# Substitutions in a minibinder against a Spo0A C-terminal domain protein

The target is a sporulation initiation factor Spo0A C-terminal domain-containing protein from Eubacteriales, possibly just one domain of it.

Target sequence: MDAEKYIVTKAMLQLGFTPGYNGFFFLRDAVLTTLRDPETLTLITKLIYAPLAKAYGTTAENIEKSIRKAASAVWNRNGGSEKTIAVLNSEYKYSDARPENRELISLICRFVEQAGETFDTDIRSRV

The binder is a helical miniprotein of 65 residues.

Starting design: MTKKERNELINYVAGYVEHKNLDKLGDKKQVKAIGAKKRAELKAAPDEEVAKAFKEAEKELLENA

In silico complex, binder last:
């Protein structure tokens, strides 16, 4: 079992993503890539979309578009909601507008990282 | 179950089935055909069968991560 893949998949399902959109698995794999090497997100087309396109036998443009379409479905359904949901160990309230792909990947990584942290974040801020 | 809810569950299951078969088939046309077959099966099935297929797909999606 791949614990990272499980946690990312769970976070995405809780956010409202489903495998009914091809972009679900592309987004999951993009998040996994970024968790393993955050620098990849700074050059998203070269270091994320292109390798995924090769792995899936498609184009970087299709990877980007598929992720955007999956996110659009989620935010069309949920954007601007007053409702707070649970994503792993965090509370989340949907932004009014869909985040761009880079921001979405970063958001999901943050949920995953927070689920693995100790909850003593005040140590880092140094009193 | 509403018609919209039913269709969402069917799409969930079909999308998972397509992904599950990517490694085995290597041919995108065959993968799409398997997805279309699963959609047709579930569209003809009673709500209980659709809900059961969804719960199984959800469980497998998380267990095979």
């Amino acid at each position: 079992m791949d614990a990272e893949k499980y946690i990312v998949t769970k976070a995405m399902l809780q956010l409202g993503f489903t495998p009914g959109y091809n972009g679900f698995f592309f987004l999951r794999d993009a998040v996994l890539t970024t968790l393993r090497d955050p620098e990849t997100l700074t050059l998203i087309t070269k270091l994320i979309y292109a390798p995924l396109a090769k792995a899936y036998g498609t184009t970087a443009e299709n990877i980007e578009k598929s992720i955007r379409k999956a996110a659009s479905a989620v935010w069309n359904r949920n954007g601007g909601s007053e409702k707070t949901i649970a994503v792993l160990n965090s509370e989340y309230k949907y932004s009014d507008a869909r985040p761009e792909n880079r921001e979405l990947i970063s958001l999901i990584c943050r949920f995953v990282e927070q689920a693995g942290e100790t909850f003593d974040t005040d140590i880092r801020s140094r009193v | 179950m509403t018609k919209k809810e039913r269709n969402e569950l069917i799409n969930y299951v079909a999308g998972y089935v397509e992904h599950k078969n990517l490694d085995k088939l290597g041919d995108k046309k065959q993968v799409k055909a398997i997805g279309a077959k699963k959609r047709a099966e579930l569209k003809a099935a009673p709500d209980e069968e659709v809900a059961k297929a969804f719960k199984e797909a959800e469980k497998e999606l998380l267990e095979n991560a």

The site spans the target's N-terminal helix, the loop from Thr18 to Tyr21, the helix carrying Phe24 and Phe25, and the region around Tyr56. The binder meets it mainly with helices 1 and 3 and its C-terminal end. Every structure and every effect on binding described here comes from computation, not experiment.

Each round makes substitutions in the binder and compares the variant with the reference, the best design up to that point.

## Round 1: G15A

Binder Gly15, in helix 1, grazes target Pro19 and Phe25. Predicted binding after G15A is weaker, and the variant has no reliable pose. The helix probably lies too close to the target here to admit even a methyl group.

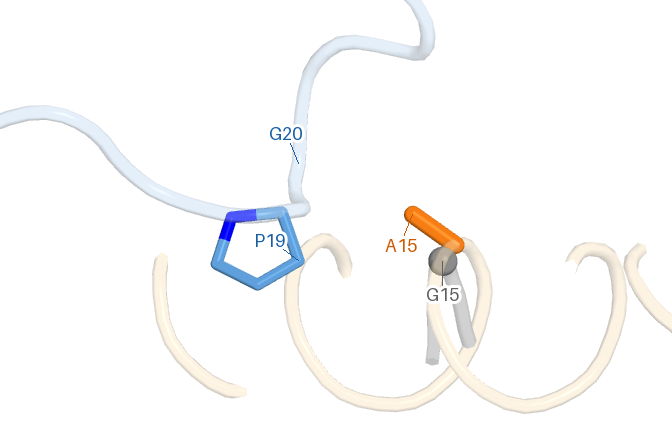
G15A beside target Pro19 and Gly20, with the old side chain gray, the new one orange and target residues blue. Each close-up shows one of several predicted models, with close polar atoms joined by dashes; a bond that most other predictions lack is treated as absent in the text.

## Round 2: Y16F, H19F, L22Y and A65I

In the binder, Tyr16 rests on target Pro19, His19 on Phe25, Leu22 on Tyr56, and the terminal Ala65 on Lys5 and Tyr6. The computed change in binding is a decrease. No dependable pose emerges, and the loss cannot be assigned to any one substitution.

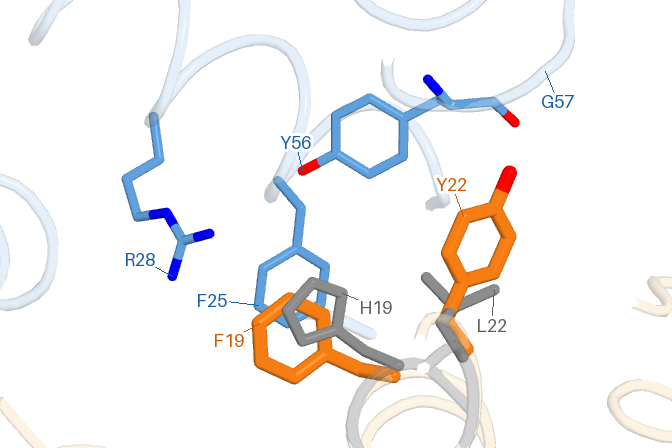
H19F and L22Y, laid onto the earlier design's pose, with target Phe25, Arg28, Tyr56 and Gly57.

## Round 3: N11F

Binder Asn11, in helix 1, only brushes target Gly20. With N11F, the binder is predicted to hold the target much more firmly, and this variant becomes the reference.

Phe11 lies against target Thr18, Gly20 and Tyr21. Glycine leaves the loop backbone exposed, and a broad nonpolar side chain probably covers it better than a small amide does. The gain comes even though binder Tyr12 loses target Thr18, Tyr16 eases off Pro19, and Leu62 loses Thr9.

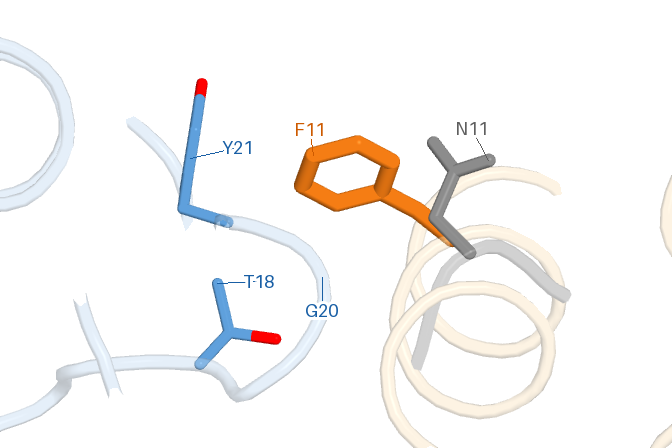
N11F with target Thr18, Gly20 and Tyr21.

## Round 4: A65I

Binder Ala65 sits against target Lys5 and Tyr6. The A65I variant is predicted to bind less avidly than the reference. Ile65 keeps no stable contact, which suggests that its branched side chain does not fit where the methyl group did.

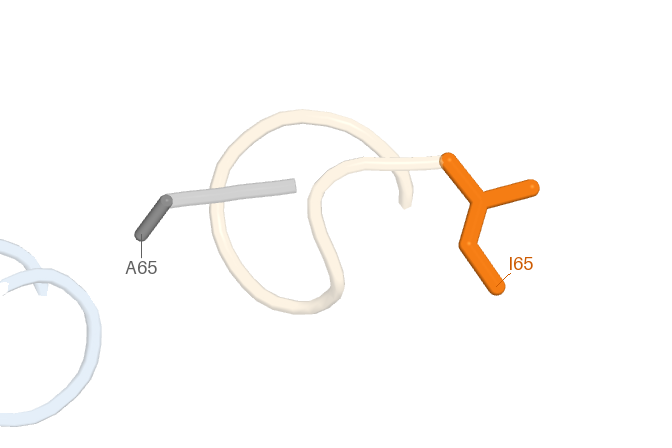
A65I, with the old binder laid onto the new pose and no target residue near enough to draw.

## Round 5: N7E

Binder Asn7, in helix 1, has no lasting contact with the target. The variant is predicted to be on par with the reference and is not kept. Glu7 also stays clear of the target, so its charge probably matters little. Elsewhere, binder Leu62 regains target Thr9 while Ala65 loses Tyr6.

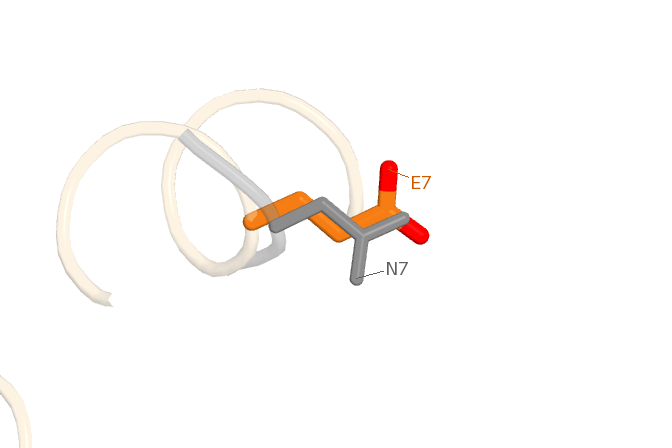
N7E, with no target residue near enough to draw.

## Round 6: Y12W, K20A, L22F and D23Q

Binder Tyr12 lies on target Leu13 and Pro19, and Leu22 on Tyr56, while Lys20 and Asp23 make no consistent contact. Predicted binding after these substitutions is stronger, and all four pass into the reference.

Trp12 and Phe22 keep their predecessors' partners, Gln23 grazes target Tyr56, and Ala20 stays off the target. Binder Phe11 loses target Thr18, and Leu61 loses Pro19. Larger rings may cover the nonpolar surface more fully, but no single substitution can be credited.

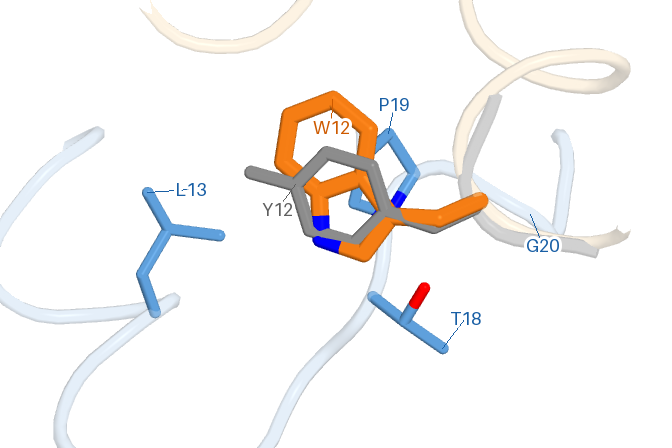
Y12W with target Leu13, Thr18, Pro19 and Gly20.

## Round 7: Y16L, H19L, L62K and A65V

Binder Tyr16 now skims target Pro19 and Phe25, and His19 meets Phe25 and Tyr56. Leu62, in helix 3, rests on target Tyr6 and Thr9, and Ala65 on Lys5 and Tyr6. The computed change in binding is a large decrease, with no trustworthy pose. Losing the rings, putting a charge in place of leucine and crowding the terminus could each contribute.

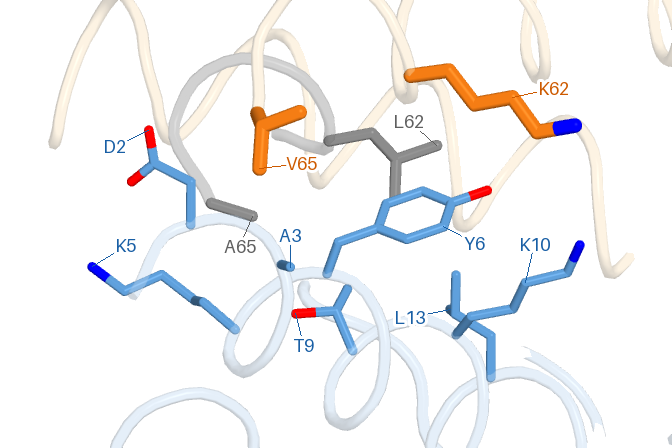
A65V and L62K with target residues including Lys5, Tyr6, Thr9, Lys10 and Leu13.

## Round 8: V31A

Binder Val31, in helix 2, has no steady partner on the target. With V31A, the binder is expected to hold the target more firmly, and the substitution is carried forward. Ala31 has no partner either, so the contacts do not explain the gain. Alanine suits helices better than valine does and may steady the binder's fold.

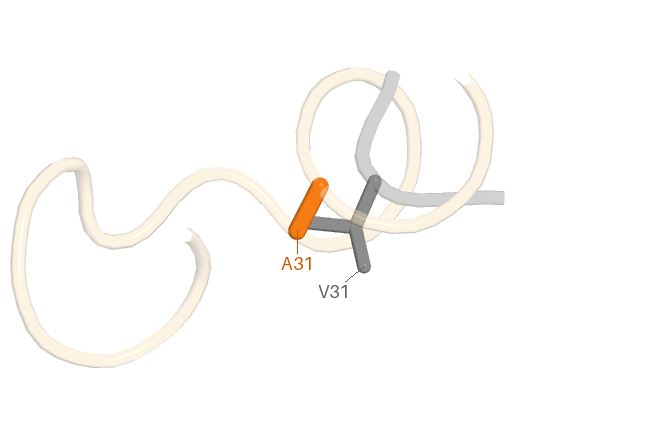
V31A, with no target residue near enough to draw.

## Round 9: F11A, Q23P, L61V and L62I

Binder Phe11 covers target Gly20 and Tyr21, and Gln23 brushes Tyr56. Leu61 nestles among target Thr9, Leu13, Phe24 and Phe25, while Leu62 meets Tyr6 and Lys10. The variant is expected to bind far less avidly than the reference, and it has no reliable pose. Smaller side chains at 11 and 61 remove nonpolar surface and proline can disrupt a helix, but these effects cannot be separated.

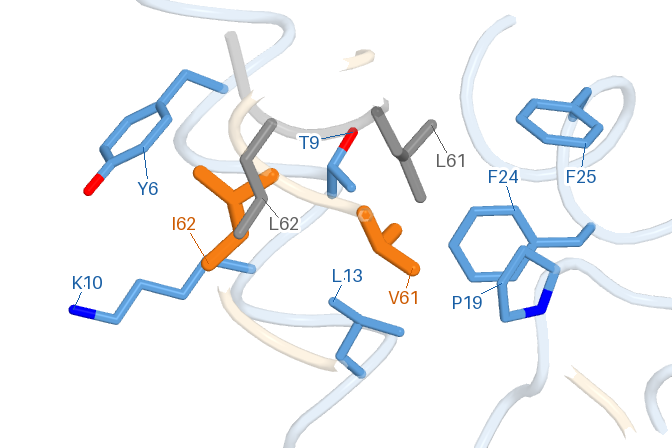
L61V and L62I with target residues including Tyr6, Thr9, Leu13, Phe24 and Phe25.

## Round 10: L61Y

Binder Leu61, in helix 3, occupies the mostly nonpolar patch formed by target Thr9, Leu13, Phe24 and Phe25. The L61Y variant is predicted to be far looser than the reference, and its placement is uncertain. A rigid ring tipped with a hydroxyl is probably too large for this space.

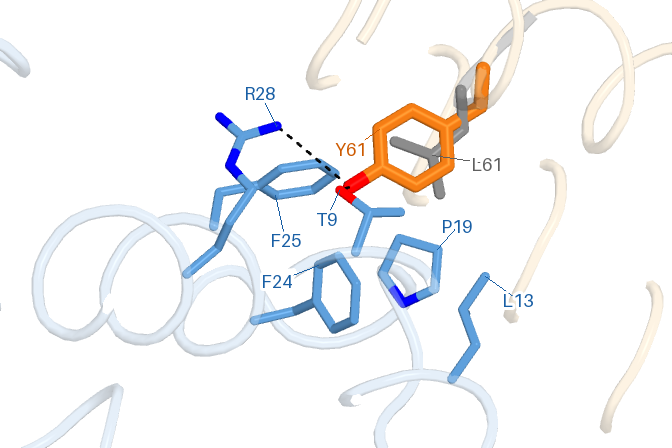
L61Y with target Thr9, Leu13, Pro19, Phe24, Phe25 and Arg28.

## Round 11: L61R

Arginine replaces the same binder leucine, next to target Leu13, Phe24 and Phe25. Predicted binding after L61R is much weaker, again without a dependable pose. A long, charged side chain would probably shed water here with little to compensate.

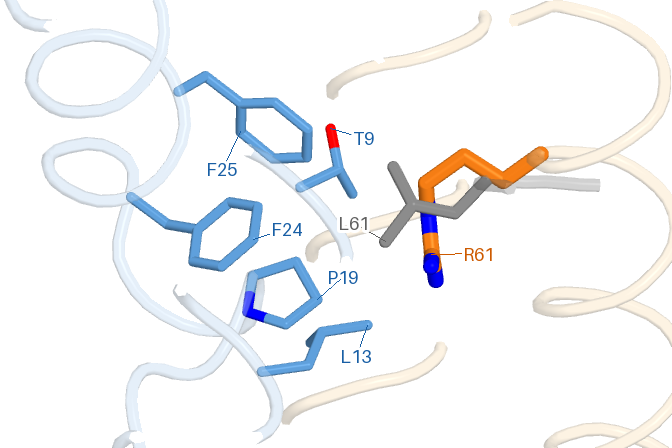
L61R, laid onto the earlier design's pose, with target Thr9, Leu13, Pro19, Phe24 and Phe25.

## Round 12: L61I

Binder Leu61, on that same target patch, becomes its isomer. The computed binding is essentially unchanged, and the reference keeps leucine. Ile61 retains target Thr9, Phe24 and Phe25 and trades Leu13 for Pro19. The patch seems to need an aliphatic group of this size, with some freedom in branching.

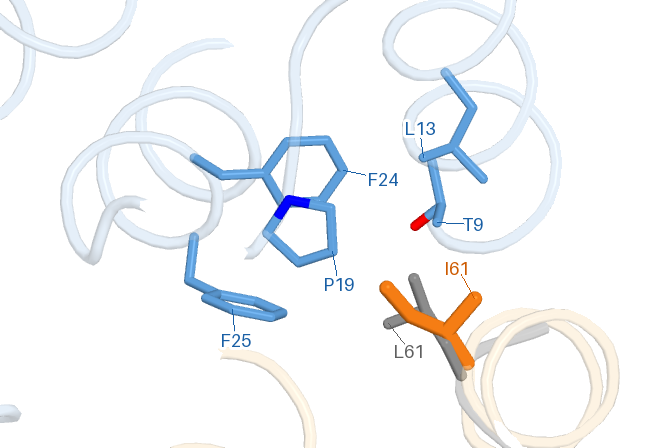
L61I with target Thr9, Leu13, Pro19, Phe24 and Phe25.

## Round 13: H19A

Binder His19, in helix 1, touches both Phe25 and Tyr56 of the target. With H19A, the binder is predicted to hold the target far less firmly. Ala19 still reaches Phe25 but not Tyr56, and binder Trp12 shifts from target Leu13 to Thr18. The imidazole probably bridges the target's aromatic rings in a way a methyl group cannot.

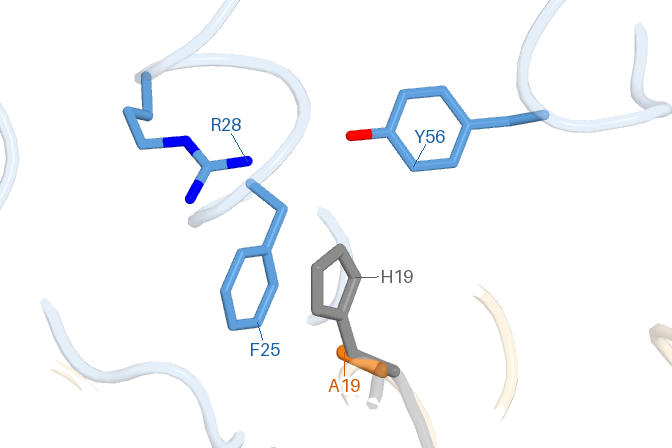
H19A with target Phe25, Arg28 and Tyr56.

## Round 14: Y16N

Binder Tyr16 makes only glancing contact with target Pro19 and Phe25. The Y16N variant is predicted to bind less avidly than the reference. Asn16 actually settles against Pro19, so the contacts do not account for the loss. Tyrosine may support the binder's own structure, and asparagine is a poor helix former.

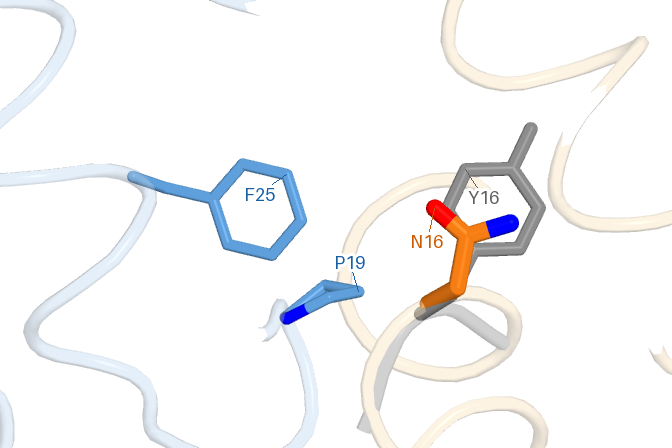
Y16N with target Pro19 and Phe25.

## Round 15: L62A

Binder Leu62 lies against target Tyr6 and Lys10. The L62A variant is predicted to be looser than the reference. Ala62 just grazes Tyr6, and neighboring Leu61 loses target Phe24. Alanine is probably too short to cover the tyrosine ring and the hydrocarbon stem of the lysine.

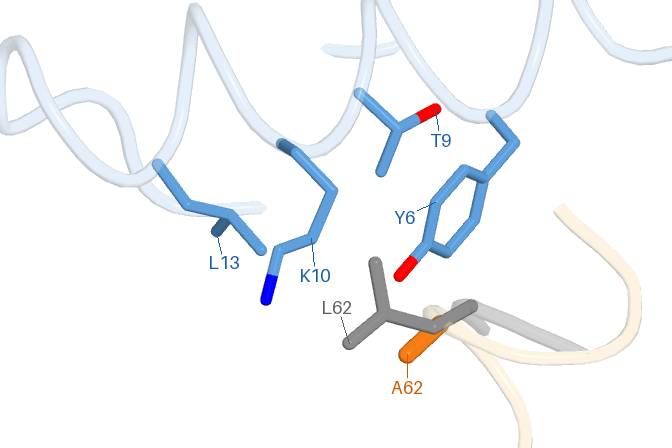
L62A with target Tyr6, Thr9, Lys10 and Leu13.

## Round 16: L62M

Methionine replaces binder Leu62 at its contact with target Tyr6 and Lys10. Predicted binding after L62M is about the same, so leucine stays. Met62 keeps those partners and adds Thr9, while binder Trp12 loses target Leu13 and Leu61 loses Phe24. Nonpolar reach appears to matter more here than exact shape.

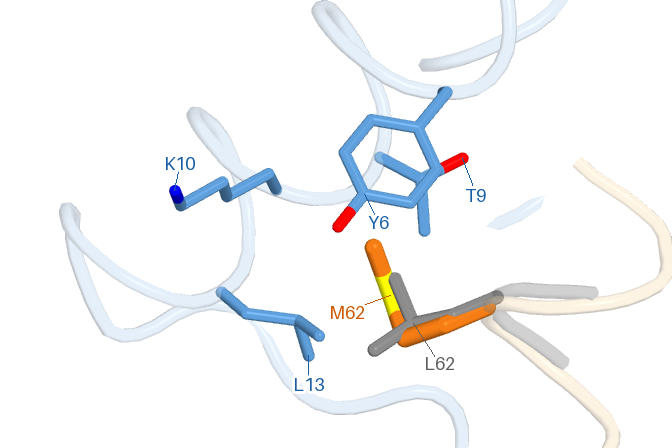
L62M with target Tyr6, Thr9, Lys10 and Leu13.

## Round 17: G15F

Binder Gly15 lightly touches target Pro19, Gly20 and Phe25. The computed change in binding for G15F is a large decrease, and no convincing pose is found. Together with G15A, this suggests that a side chain here pushes helix 1 off the target loop.

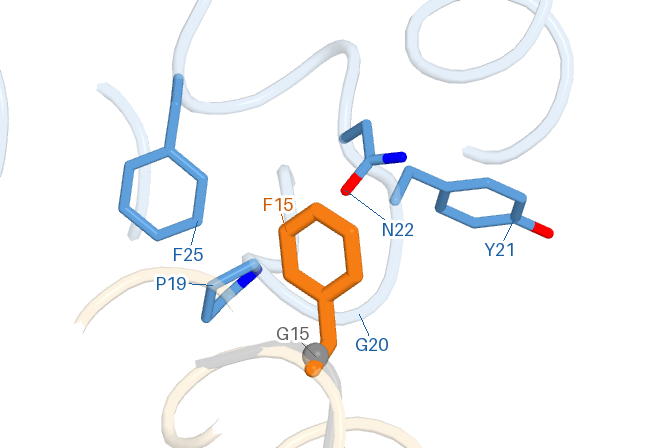
G15F, laid onto the earlier design's pose, with target Pro19, Gly20, Tyr21, Asn22 and Phe25.

## Round 18: F11M

Binder Phe11 rests on target Gly20 and Tyr21. With F11M, the binder is expected to hold the target about as firmly, and the reference is unchanged. Met11 keeps Gly20 but loses Tyr21, while binder Trp12 gains target Thr18. A sizeable nonpolar side chain over Gly20 seems sufficient, even without a ring.

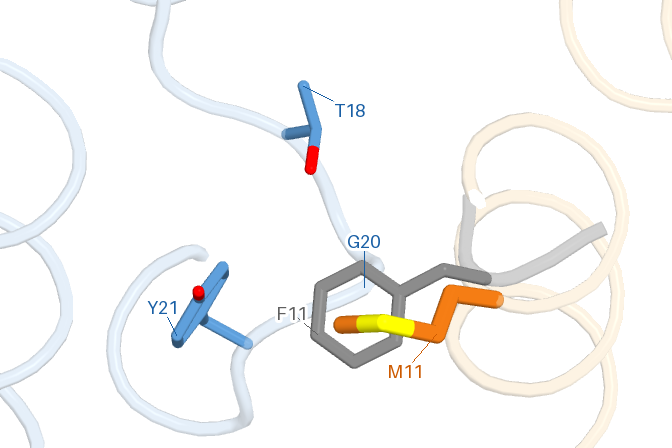
F11M with target Thr18, Gly20 and Tyr21.

## The resulting design

The best design is the reference from round 8, carrying N11F, Y12W, K20A, L22F, D23Q and V31A. It is predicted to bind far better than the start, and its interface is modelled with confidence.

Final design: MTKKERNELIFWVAGYVEHANFQKLGDKKQAKAIGAKKRAELKAAPDEEVAKAFKEAEKELLENA

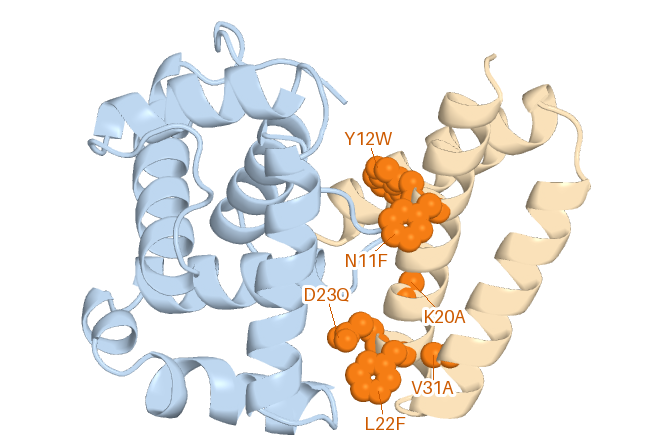
The final complex, with the target pale blue, the binder pale orange and side chains that differ from the start as orange spheres.

## What this target wants from a binder

The predictions favor a largely nonpolar interface. On binder helix 1, they favor phenylalanine or methionine at 11 over target Gly20, glycine at 15, and histidine at 19 against target Phe25 and Tyr56. Tyrosine outperforms asparagine at 16 despite its light contact.

Binder Trp12 on target Leu13 and Pro19, and Phe22 on Tyr56, belong to a favorable set whose members were not tested separately. Binder Lys28 hydrogen-bonds to the backbone of target Gly57, but its contribution is untested. Away from the interface, alanine is favored over valine at 31.

At the binder's C-terminal end, the predictions favor leucine or isoleucine at 61 against target Phe24 and Phe25, leucine or methionine at 62 against Tyr6 and Lys10, and alanine at 65 beside Lys5 and Tyr6. They argue against adding a side chain at 15, placing tyrosine or arginine at 61, trimming 19 or 62 to alanine, and enlarging 65 to isoleucine.